# A nanobody against an acyl carrier protein, side chain by side chain

The starting design is a 122-residue nanobody that sits against a mostly helical patch of acyl carrier protein from Corticibacter populi.

Target sequence: MTHEQQIRLIAAETMGVPVSEVSDDTQITDWRHMTIINDETCIALQINISASDAAQCRTVGDYIALVRGKR

Starting nanobody: DVQLVESGGGSVQAGGSLRLSCAASGRTSSIHIMAWFRQAPGKEREFVVAITRIVGAASYADSVKGRFTISVDNAKDTVYLQMNSLKPEDTAVYYCAARDPFLGNVGEYDYWGLGTQVTVSS

Structure prediction before any mutation:
């Protein structure tokens, strides 16, 4: 499973939607969802992304791009 | 508040196995990361393993990879640490920890148990 696939799964489970409905354009409008997604992702991928940096993301695609830049 | 209670510690000979449990109670719905740390006498507390509760991803310290396995039972708010092929170097007090991402302390654990002693004799 790629890191992008893991992030999409984490986002889908957090937001309560099927992973097949998650695209780069999928909105993360609830700050609580973004916080959980970042926390889970950081452990799963063994990376550190600050809550403030994660909060700048509006979509799943924004977050995936942020994670890629951290690597 | 969240309370964490460890159990399953004890004494075992090298090569043996133990299974630790950590039961969370209280406001557990905000807890998405649970972890084990350990502290040997005269040493700093060290990370052992963390598990994510939503997707079940785990991250292990190199010193325990292949010997320790973490799992979670979300219905019981409990994590388990299966410790196999134990070595005298694994002797420590093992602490359960949990992270509430809404408290804003990135990389920090907000709740800690009192610990359970693991002793591995050669």
């Amino acid at each position: 499973m790629t890191h992008e696939q893991q992030i999409r799964l984490i986002a889908a489970e957090t937001m309560g939607v099927p992973v097949s409905e998650v695209s780069d354009d999928t909105q993360i409008t609830d700050w609580r969802h973004m916080t959980i997604i970042n926390d889970e992702t950081c452990i799963a991928l063994q990376i550190n992304i600050s809550a403030s940096d994660a909060a700048q993301c509006r979509t799943v695609g924004d977050y995936i791009a942020l994670v890629r830049g951290k690597r | 508040d969240v309370q964490l209670v460890e159990s399953g510690g004890g004494s075992v000979q090298a090569g043996g196995s133990l299974r630790l449990s950590c039961a969370a109670s209280g406001r557990t719905s905000s807890i998405h990361i649970m972890a084990w740390f350990r502290q040997a006498p005269g040493k700093e507390r060290e990370f052992v393993v963390a598990i994510t509760r939503i997707v079940g991803a785990a991250s292990y310290a190199d010193s325990v990879k292949g010997r320790f396995t973490i799992s979670v039972d979300n219905a019981k708010d409990t994590v388990y640490l299966q410790m196999n092929s134990l070595k005298p170097e694994d002797t420590a007090v093992y602490y359960c920890a949990a992270r509430d991402p809404f408290l804003g302390n990135v990389g920090e654990y907000d709740y800690w148990g009192l610990g359970t002693q693991v002793t591995v004799s050669s």

Numbering is sequential along each chain, with no antibody scheme. CDR1 touches the target's Ile36, Asp39 and Ile43. CDR2 spreads from target Leu9 to Gln46, hydrogen bonding to Glu40 on the way, while CDR3 forms a salt bridge with Asp39 and covers Trp31, Arg32, Thr35 and Ile36.

Every structure and binding effect here is computed, and none is measured. Each mutant is made from, and compared with, the parent, meaning the best design so far. All substitutions are in the nanobody.

## CDR2 and CDR3 along the helices

Would Thr52Phe + Val55Pro + Phe102Ile beat the parent? Thr52 hydrogen bonds to target Glu40, Val55 touches target Leu9 and Ile10, and Phe102 covers the patch around target Trp31. Probably not: it is predicted to fall far short. No reliable pose emerges, so the blame cannot be divided.

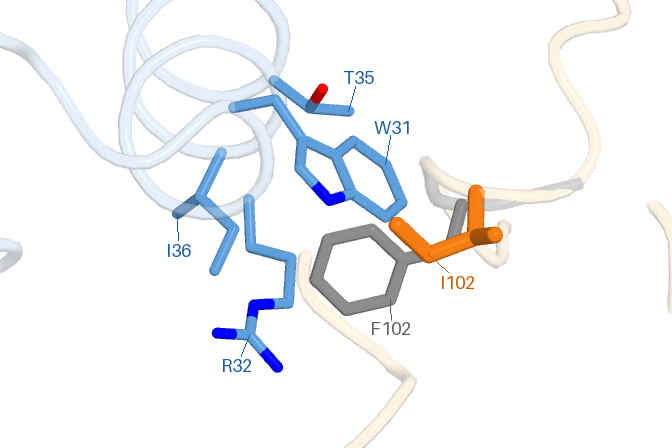
Phe102Ile on the parent's pose near target Trp31, Arg32, Thr35 and Ile36, with the old side chain gray, the new one orange and target residues blue. In every panel, a dashed line is a polar contact in that particular model; the description keeps to bonds found in a majority of the models.

Would Thr52Asn + Ile54His + Tyr109Asn hurt? Thr52 and the Ile54 backbone both hydrogen bond to target Glu40, while Tyr109 grazes target Ile43. Yes, it is predicted to hurt badly. The binding position becomes uncertain, perhaps because two partners of Glu40 change together.

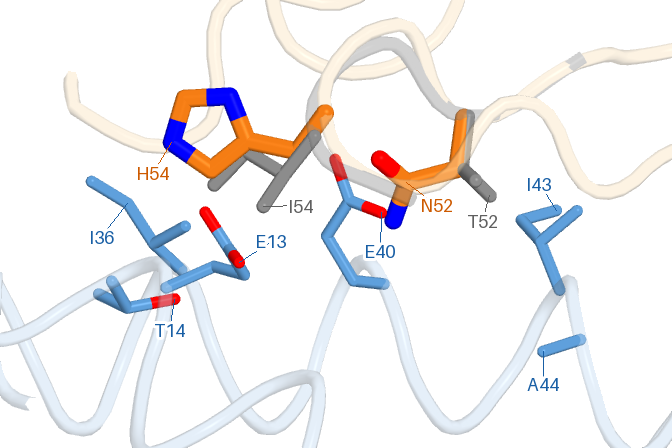
Thr52Asn and Ile54His on the parent's pose, near target Glu13, Thr14, Glu40 and Ile43.

Does Phe102Leu strengthen binding? The ring lies against target Trp31, Arg32, Thr35 and Ile36. No, predicted binding stays about the same, and the parent is kept. Leucine reaches all four, suggesting that this patch accepts a hydrophobic side chain without a ring.

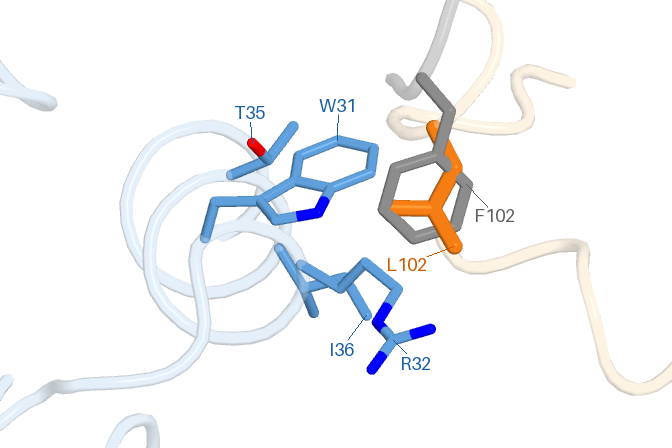
Phe102Leu beside target Trp31, Arg32, Thr35 and Ile36.

Could Ile54Gln boost affinity? Ile54 rests on target Glu13, Thr14 and Glu40. No, affinity is expected to stay level, and the parent stands. Glutamine hydrogen bonds to Thr14 and Glu40, and the nanobody's His32 also bonds to Glu40, but its Thr52 and Arg53 stop doing so. The gains and losses may cancel.

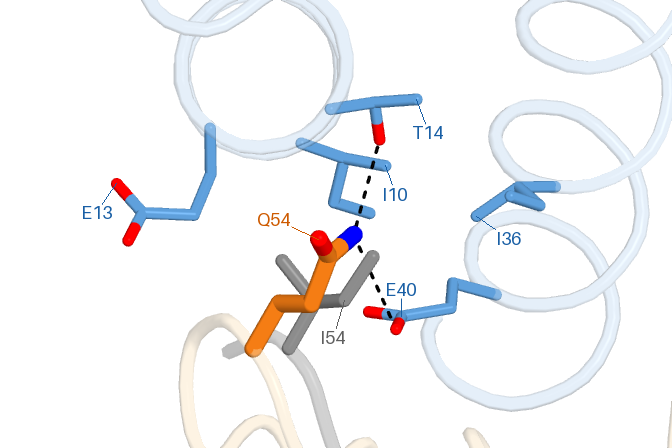
Ile54Gln with target Glu13, Thr14 and Glu40.

Does Ile54Ser + Ser59Lys + Arg99Met help or hurt? Ile54 sits by target Glu40, Ser59 hydrogen bonds to target Gln46, and Arg99 pairs with target Asp39. It hurts greatly in the prediction, and no pose is convincing. Methionine cannot make the salt bridge, though the other substitutions may matter too.

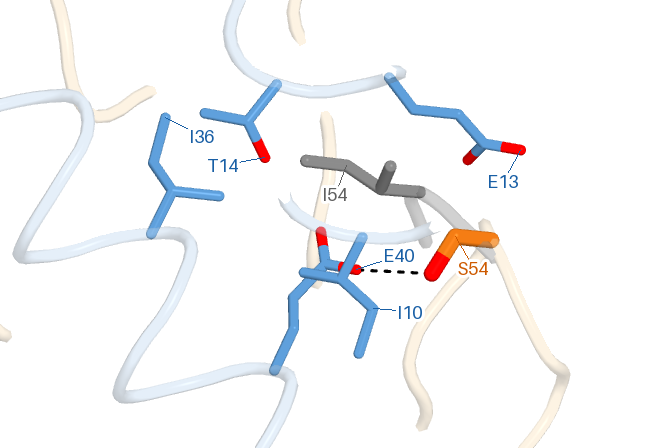
Ile54Ser near target Glu13, Thr14 and Glu40.

## Around the target's Asp39 and Ile43

If Ile33Phe were built, would it outdo the parent? Ile33, in CDR1, nestles against target Asp39 and Ile43. Probably not; it is expected to bind more weakly. The model finds no dependable placement, possibly because the ring is too bulky here.

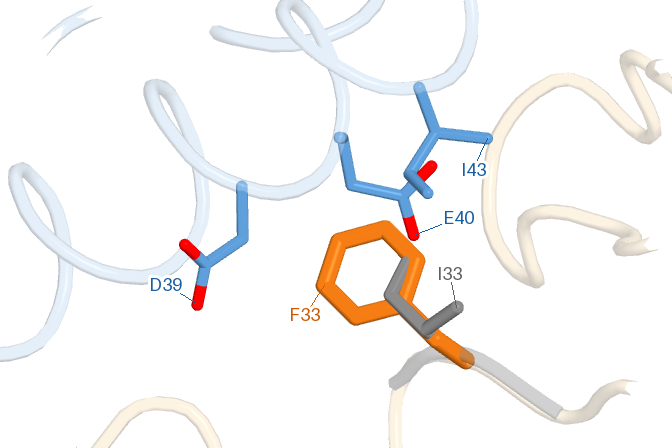
Ile33Phe beside target Asp39, Glu40 and Ile43.

Would Arg99Leu + Pro101Leu + Val106Gly weaken the grip? Arg99 and Pro101 both meet target Asp39, and Val106 brushes target Ile49. Yes, the predicted loss is large, with no trustworthy pose. The salt bridge is again impossible, and trading away proline while adding glycine may also loosen CDR3.

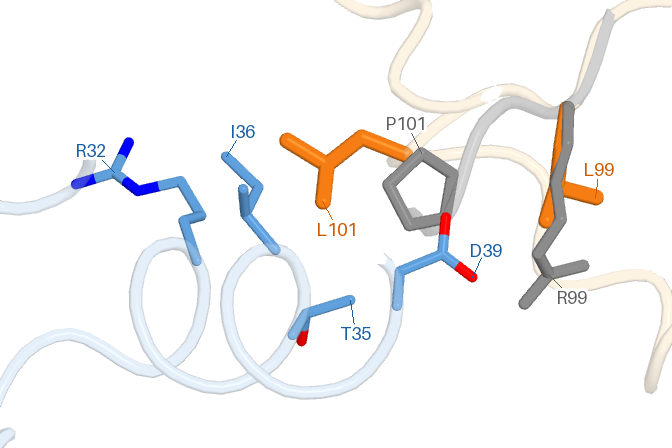
Arg99Leu and Pro101Leu on the parent's pose, near target Thr35, Ile36 and Asp39.

Does Val106Tyr tighten binding? The valine only just reaches target Ile49. No, computed binding is about unchanged, so valine stays. Tyrosine leans on Ile49 and hydrogen bonds to its backbone, but this peripheral contact seems to add little.

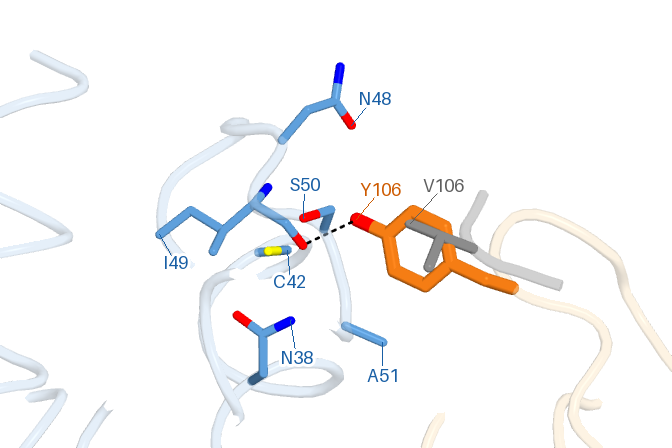
Val106Tyr near target Asn48, Ile49 and Ser50.

Could Ala50Pro + Thr52Asp + Tyr109Met raise affinity? All three original residues touch target Ile43, Tyr109 only faintly, and Thr52 also bonds to target Glu40. No, modelled affinity drops sharply, and the pose is unresolved. Aspartate could repel Glu40 and proline could distort its strand, but neither is tested alone.

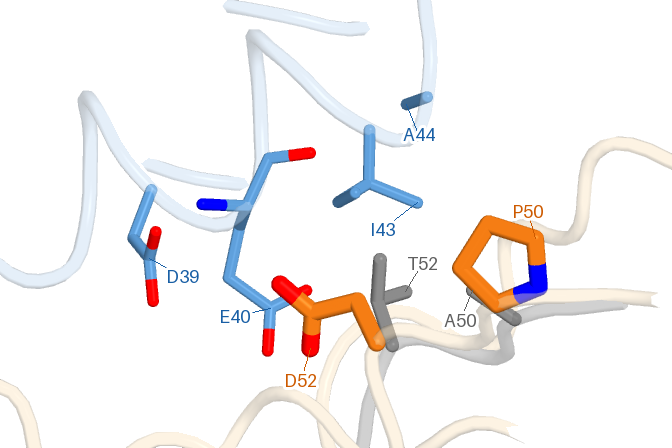
Ala50Pro and Thr52Asp on the parent's pose, near target Asp39, Glu40 and Ile43.

## From the target's N-terminus to Glu40

Does His32Arg help or hurt? The nanobody's His32 touches only target Ile36. It helps greatly in the prediction, and this mutant becomes the parent. The pose shifts, and arginine forms a salt bridge with target Glu40 and a hydrogen bond to Thr14, while the nanobody's Thr52 gives up its bond to Glu40. A long, positive side chain plausibly suits this acidic surface better than a short, mostly neutral histidine.

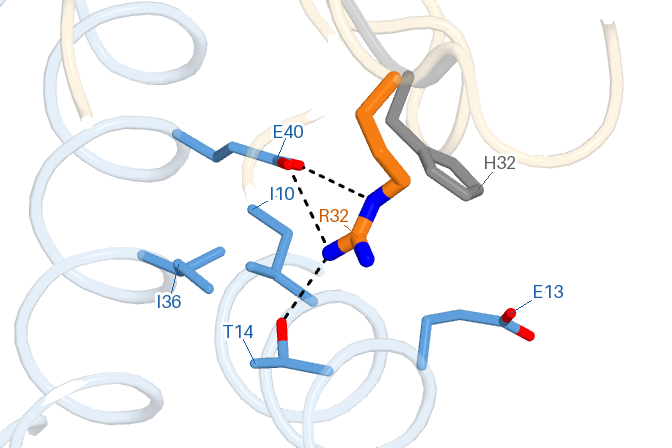
His32Arg near target Glu13, Thr14, Ile36 and Glu40, with the old binder laid onto the new pose.

Would Ser30Thr + Ala57Phe + Phe102Leu beat this parent? Ser30 has no lasting contact, Ala57 touches target Ala44, and Phe102 now lies on target Thr14 and Ile36. Most likely, yes: predicted binding improves, and all three are carried forward.

The pose moves again. Phe57 spans target Met1, Gln6, Leu9, Ile10 and Ala44, Leu102 settles on the Trp31 patch, and Thr30 still has no steady partner. The nanobody's Arg32 swaps its bond to target Thr14 for a salt bridge with Glu13. Burying a ring on a largely hydrophobic surface is an appealing explanation, but this mutant cannot separate the three effects.

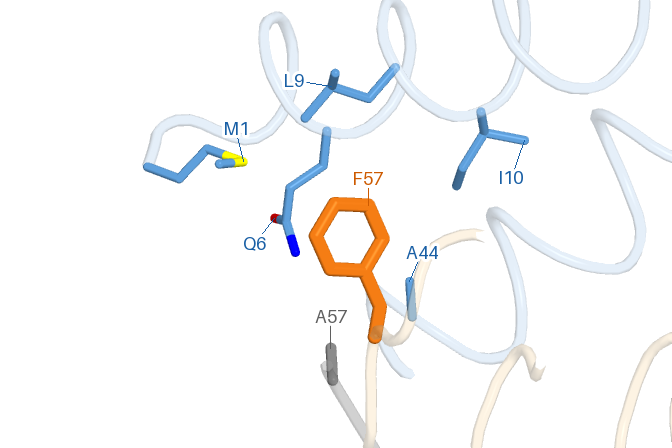
Ala57Phe with target Met1, Gln6, Leu9, Ile10 and Ala44.

Would Ile33Leu + Ser59Lys + Leu102Gln hurt? Ile33 touches target Glu40 and Ile43, Ser59 now bonds to the Ile43 backbone, and Leu102 covers the Trp31 patch. Yes, it is predicted to hurt severely. Leu33 meets target Asp39 and Ile43, Lys59 lacks the backbone bond, and Gln102 retains only target Arg32. Lost hydrophobic packing and the missing bond may both contribute.

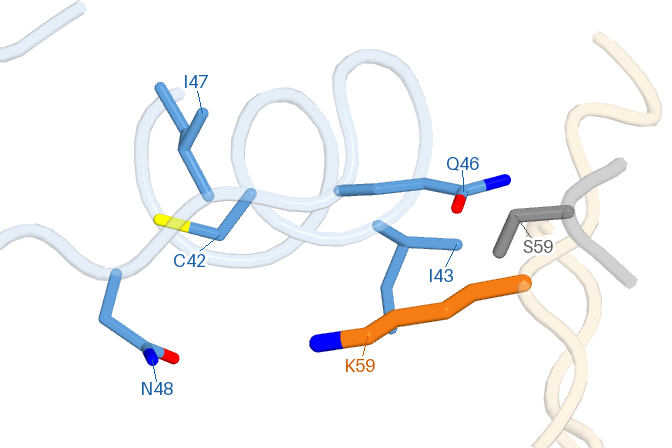
Ser59Lys near target Ile43 and Gln46.

Does Arg32His + Thr52His + Phe57Ala strengthen binding? The nanobody's Arg32 bridges target Glu13 and Glu40, Thr52 touches Glu40 and Ile43, and Phe57 covers the patch around Leu9. No, modelled binding gets much weaker. Both histidines hydrogen bond to Glu40, but the salt bridges from position 32 vanish and Ala57 reaches only Ala44. The new bonds apparently cannot make up the difference.

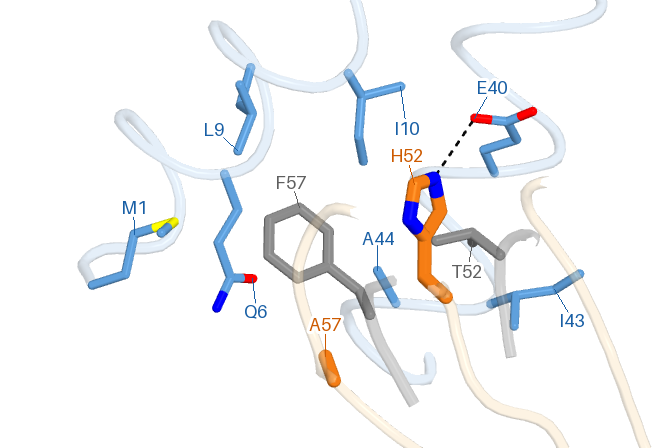
Phe57Ala and Thr52His near target Leu9, Ile10, Glu40 and Ala44.

Could Phe57Ser alone boost affinity? The ring reaches from target Met1 and Leu9 across to Ala44. No, it is predicted to reduce affinity a great deal. Serine keeps only Ala44, the pose shifts, and the nanobody's Arg32 loses target Glu13. This single change suggests that the ring both supplies packing and steadies the nanobody's orientation.

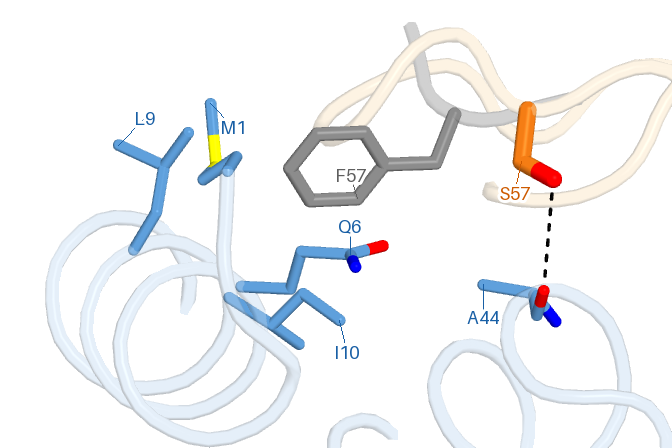
Phe57Ser with target Met1, Gln6, Leu9, Ile10 and Ala44.

## Flanking positions in CDR3 and CDR2

Does Pro101Leu help or hurt? Proline rests on target Ile36 and Asp39. It hurts, by a wide predicted margin. Leucine keeps both contacts, but the neighboring Leu102 loses target Arg32 and Thr35. Proline's rigid backbone may be what holds this turn in place.

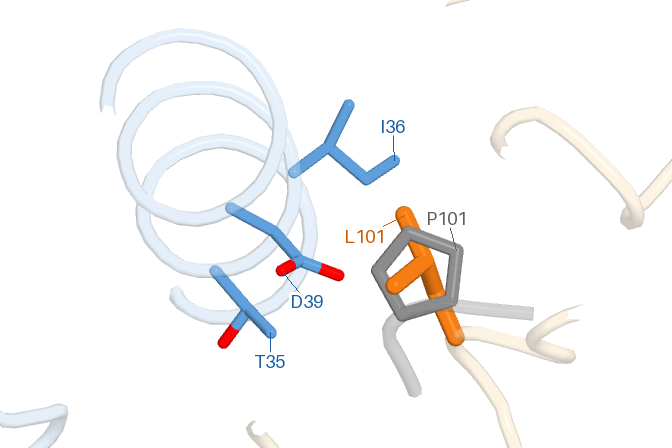
Pro101Leu beside target Thr35, Ile36 and Asp39.

Would a Val55Tyr mutant outperform the parent? Val55 sits against target Ile10 and Glu13. Probably not; predicted binding is weaker. Tyrosine trades Ile10 for Leu9, and the nanobody's Ser59 loses its bond to the target backbone, hinting that the extra bulk nudges CDR2 out of place.

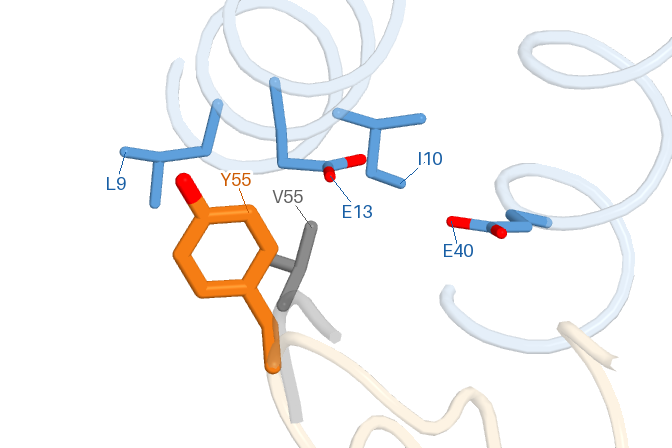
Val55Tyr near target Leu9, Ile10 and Glu13.

Would Ser59His cost anything? Serine bonds to the backbone of target Ile43 and touches Gln46. Yes, it is predicted to weaken binding. Histidine bonds to Gln46 instead, and the nanobody's Tyr60 loses its backbone bond to that residue. The smaller serine probably allows a closer approach.

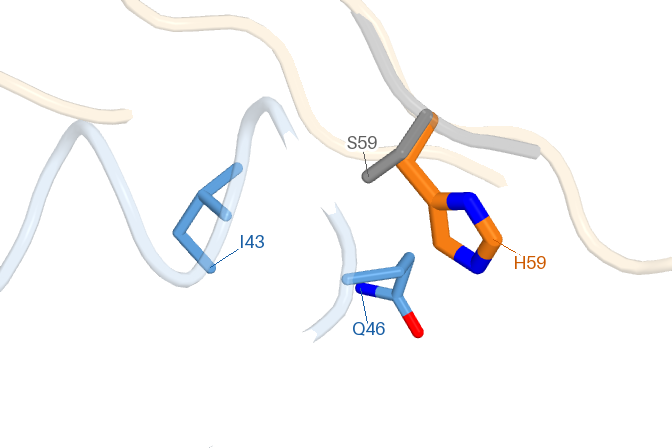
Ser59His with target Ile43 and Gln46.

Does Ile54Tyr strengthen binding? In this parent, Ile54 touches only target Glu13. Yes, predicted binding improves, and the substitution is kept. Tyrosine also touches only Glu13, while the neighboring Val55 gains target Leu9. The ring may offer a broader surface, but the contacts do not fully explain the gain.

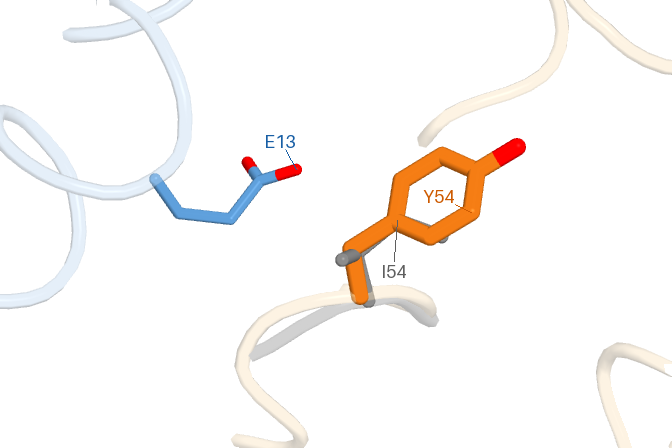
Ile54Tyr beside target Glu13.

## What this target wants from a binder

The best design carries Ser30Thr + His32Arg + Ile54Tyr + Ala57Phe + Phe102Leu. It has a confidently modelled interface and is predicted to bind far better than the start.

Final nanobody: DVQLVESGGGSVQAGGSLRLSCAASGRTSTIRIMAWFRQAPGKEREFVVAITRYVGFASYADSVKGRFTISVDNAKDTVYLQMNSLKPEDTAVYYCAARDPLLGNVGEYDYWGLGTQVTVSS

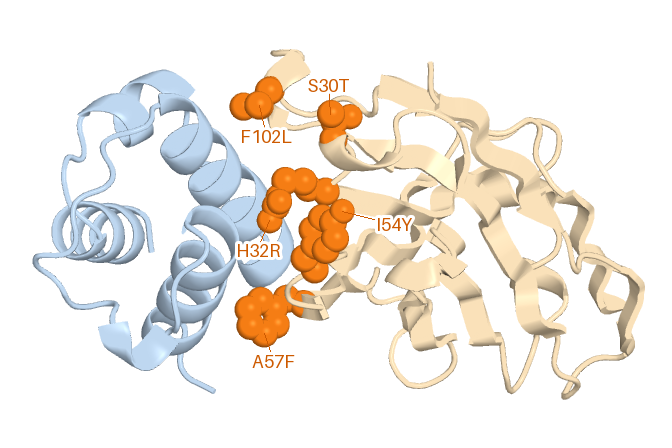
The final complex, with the target pale blue, the nanobody pale orange and side chains that differ from the start as orange spheres.

The predictions favor positive charge facing the target's acidic residues, with hydrophobic packing on either side. Nanobody position 32 does best with arginine, pairing with target Glu13 and Glu40. Arg99 pairs with target Asp39 and looks worth keeping, although it was never changed alone. Position 57 favors a large hydrophobic ring over target Leu9, Ile10 and Ala44, and position 102 takes leucine or phenylalanine by target Trp31. Tyrosine suits position 54, against target Glu13.

The models also favor keeping Pro101, Ile33, Val55 and Ser59: replacing the proline, or enlarging any of the other three, weakens predicted binding. Avoid a small residue at 57, and be wary of replacing Thr52 or making 102 polar, though those two cautions rest only on combined substitutions. Extra hydrogen bonds, as with glutamine at 54 or tyrosine at 106, bring no predicted gain by themselves.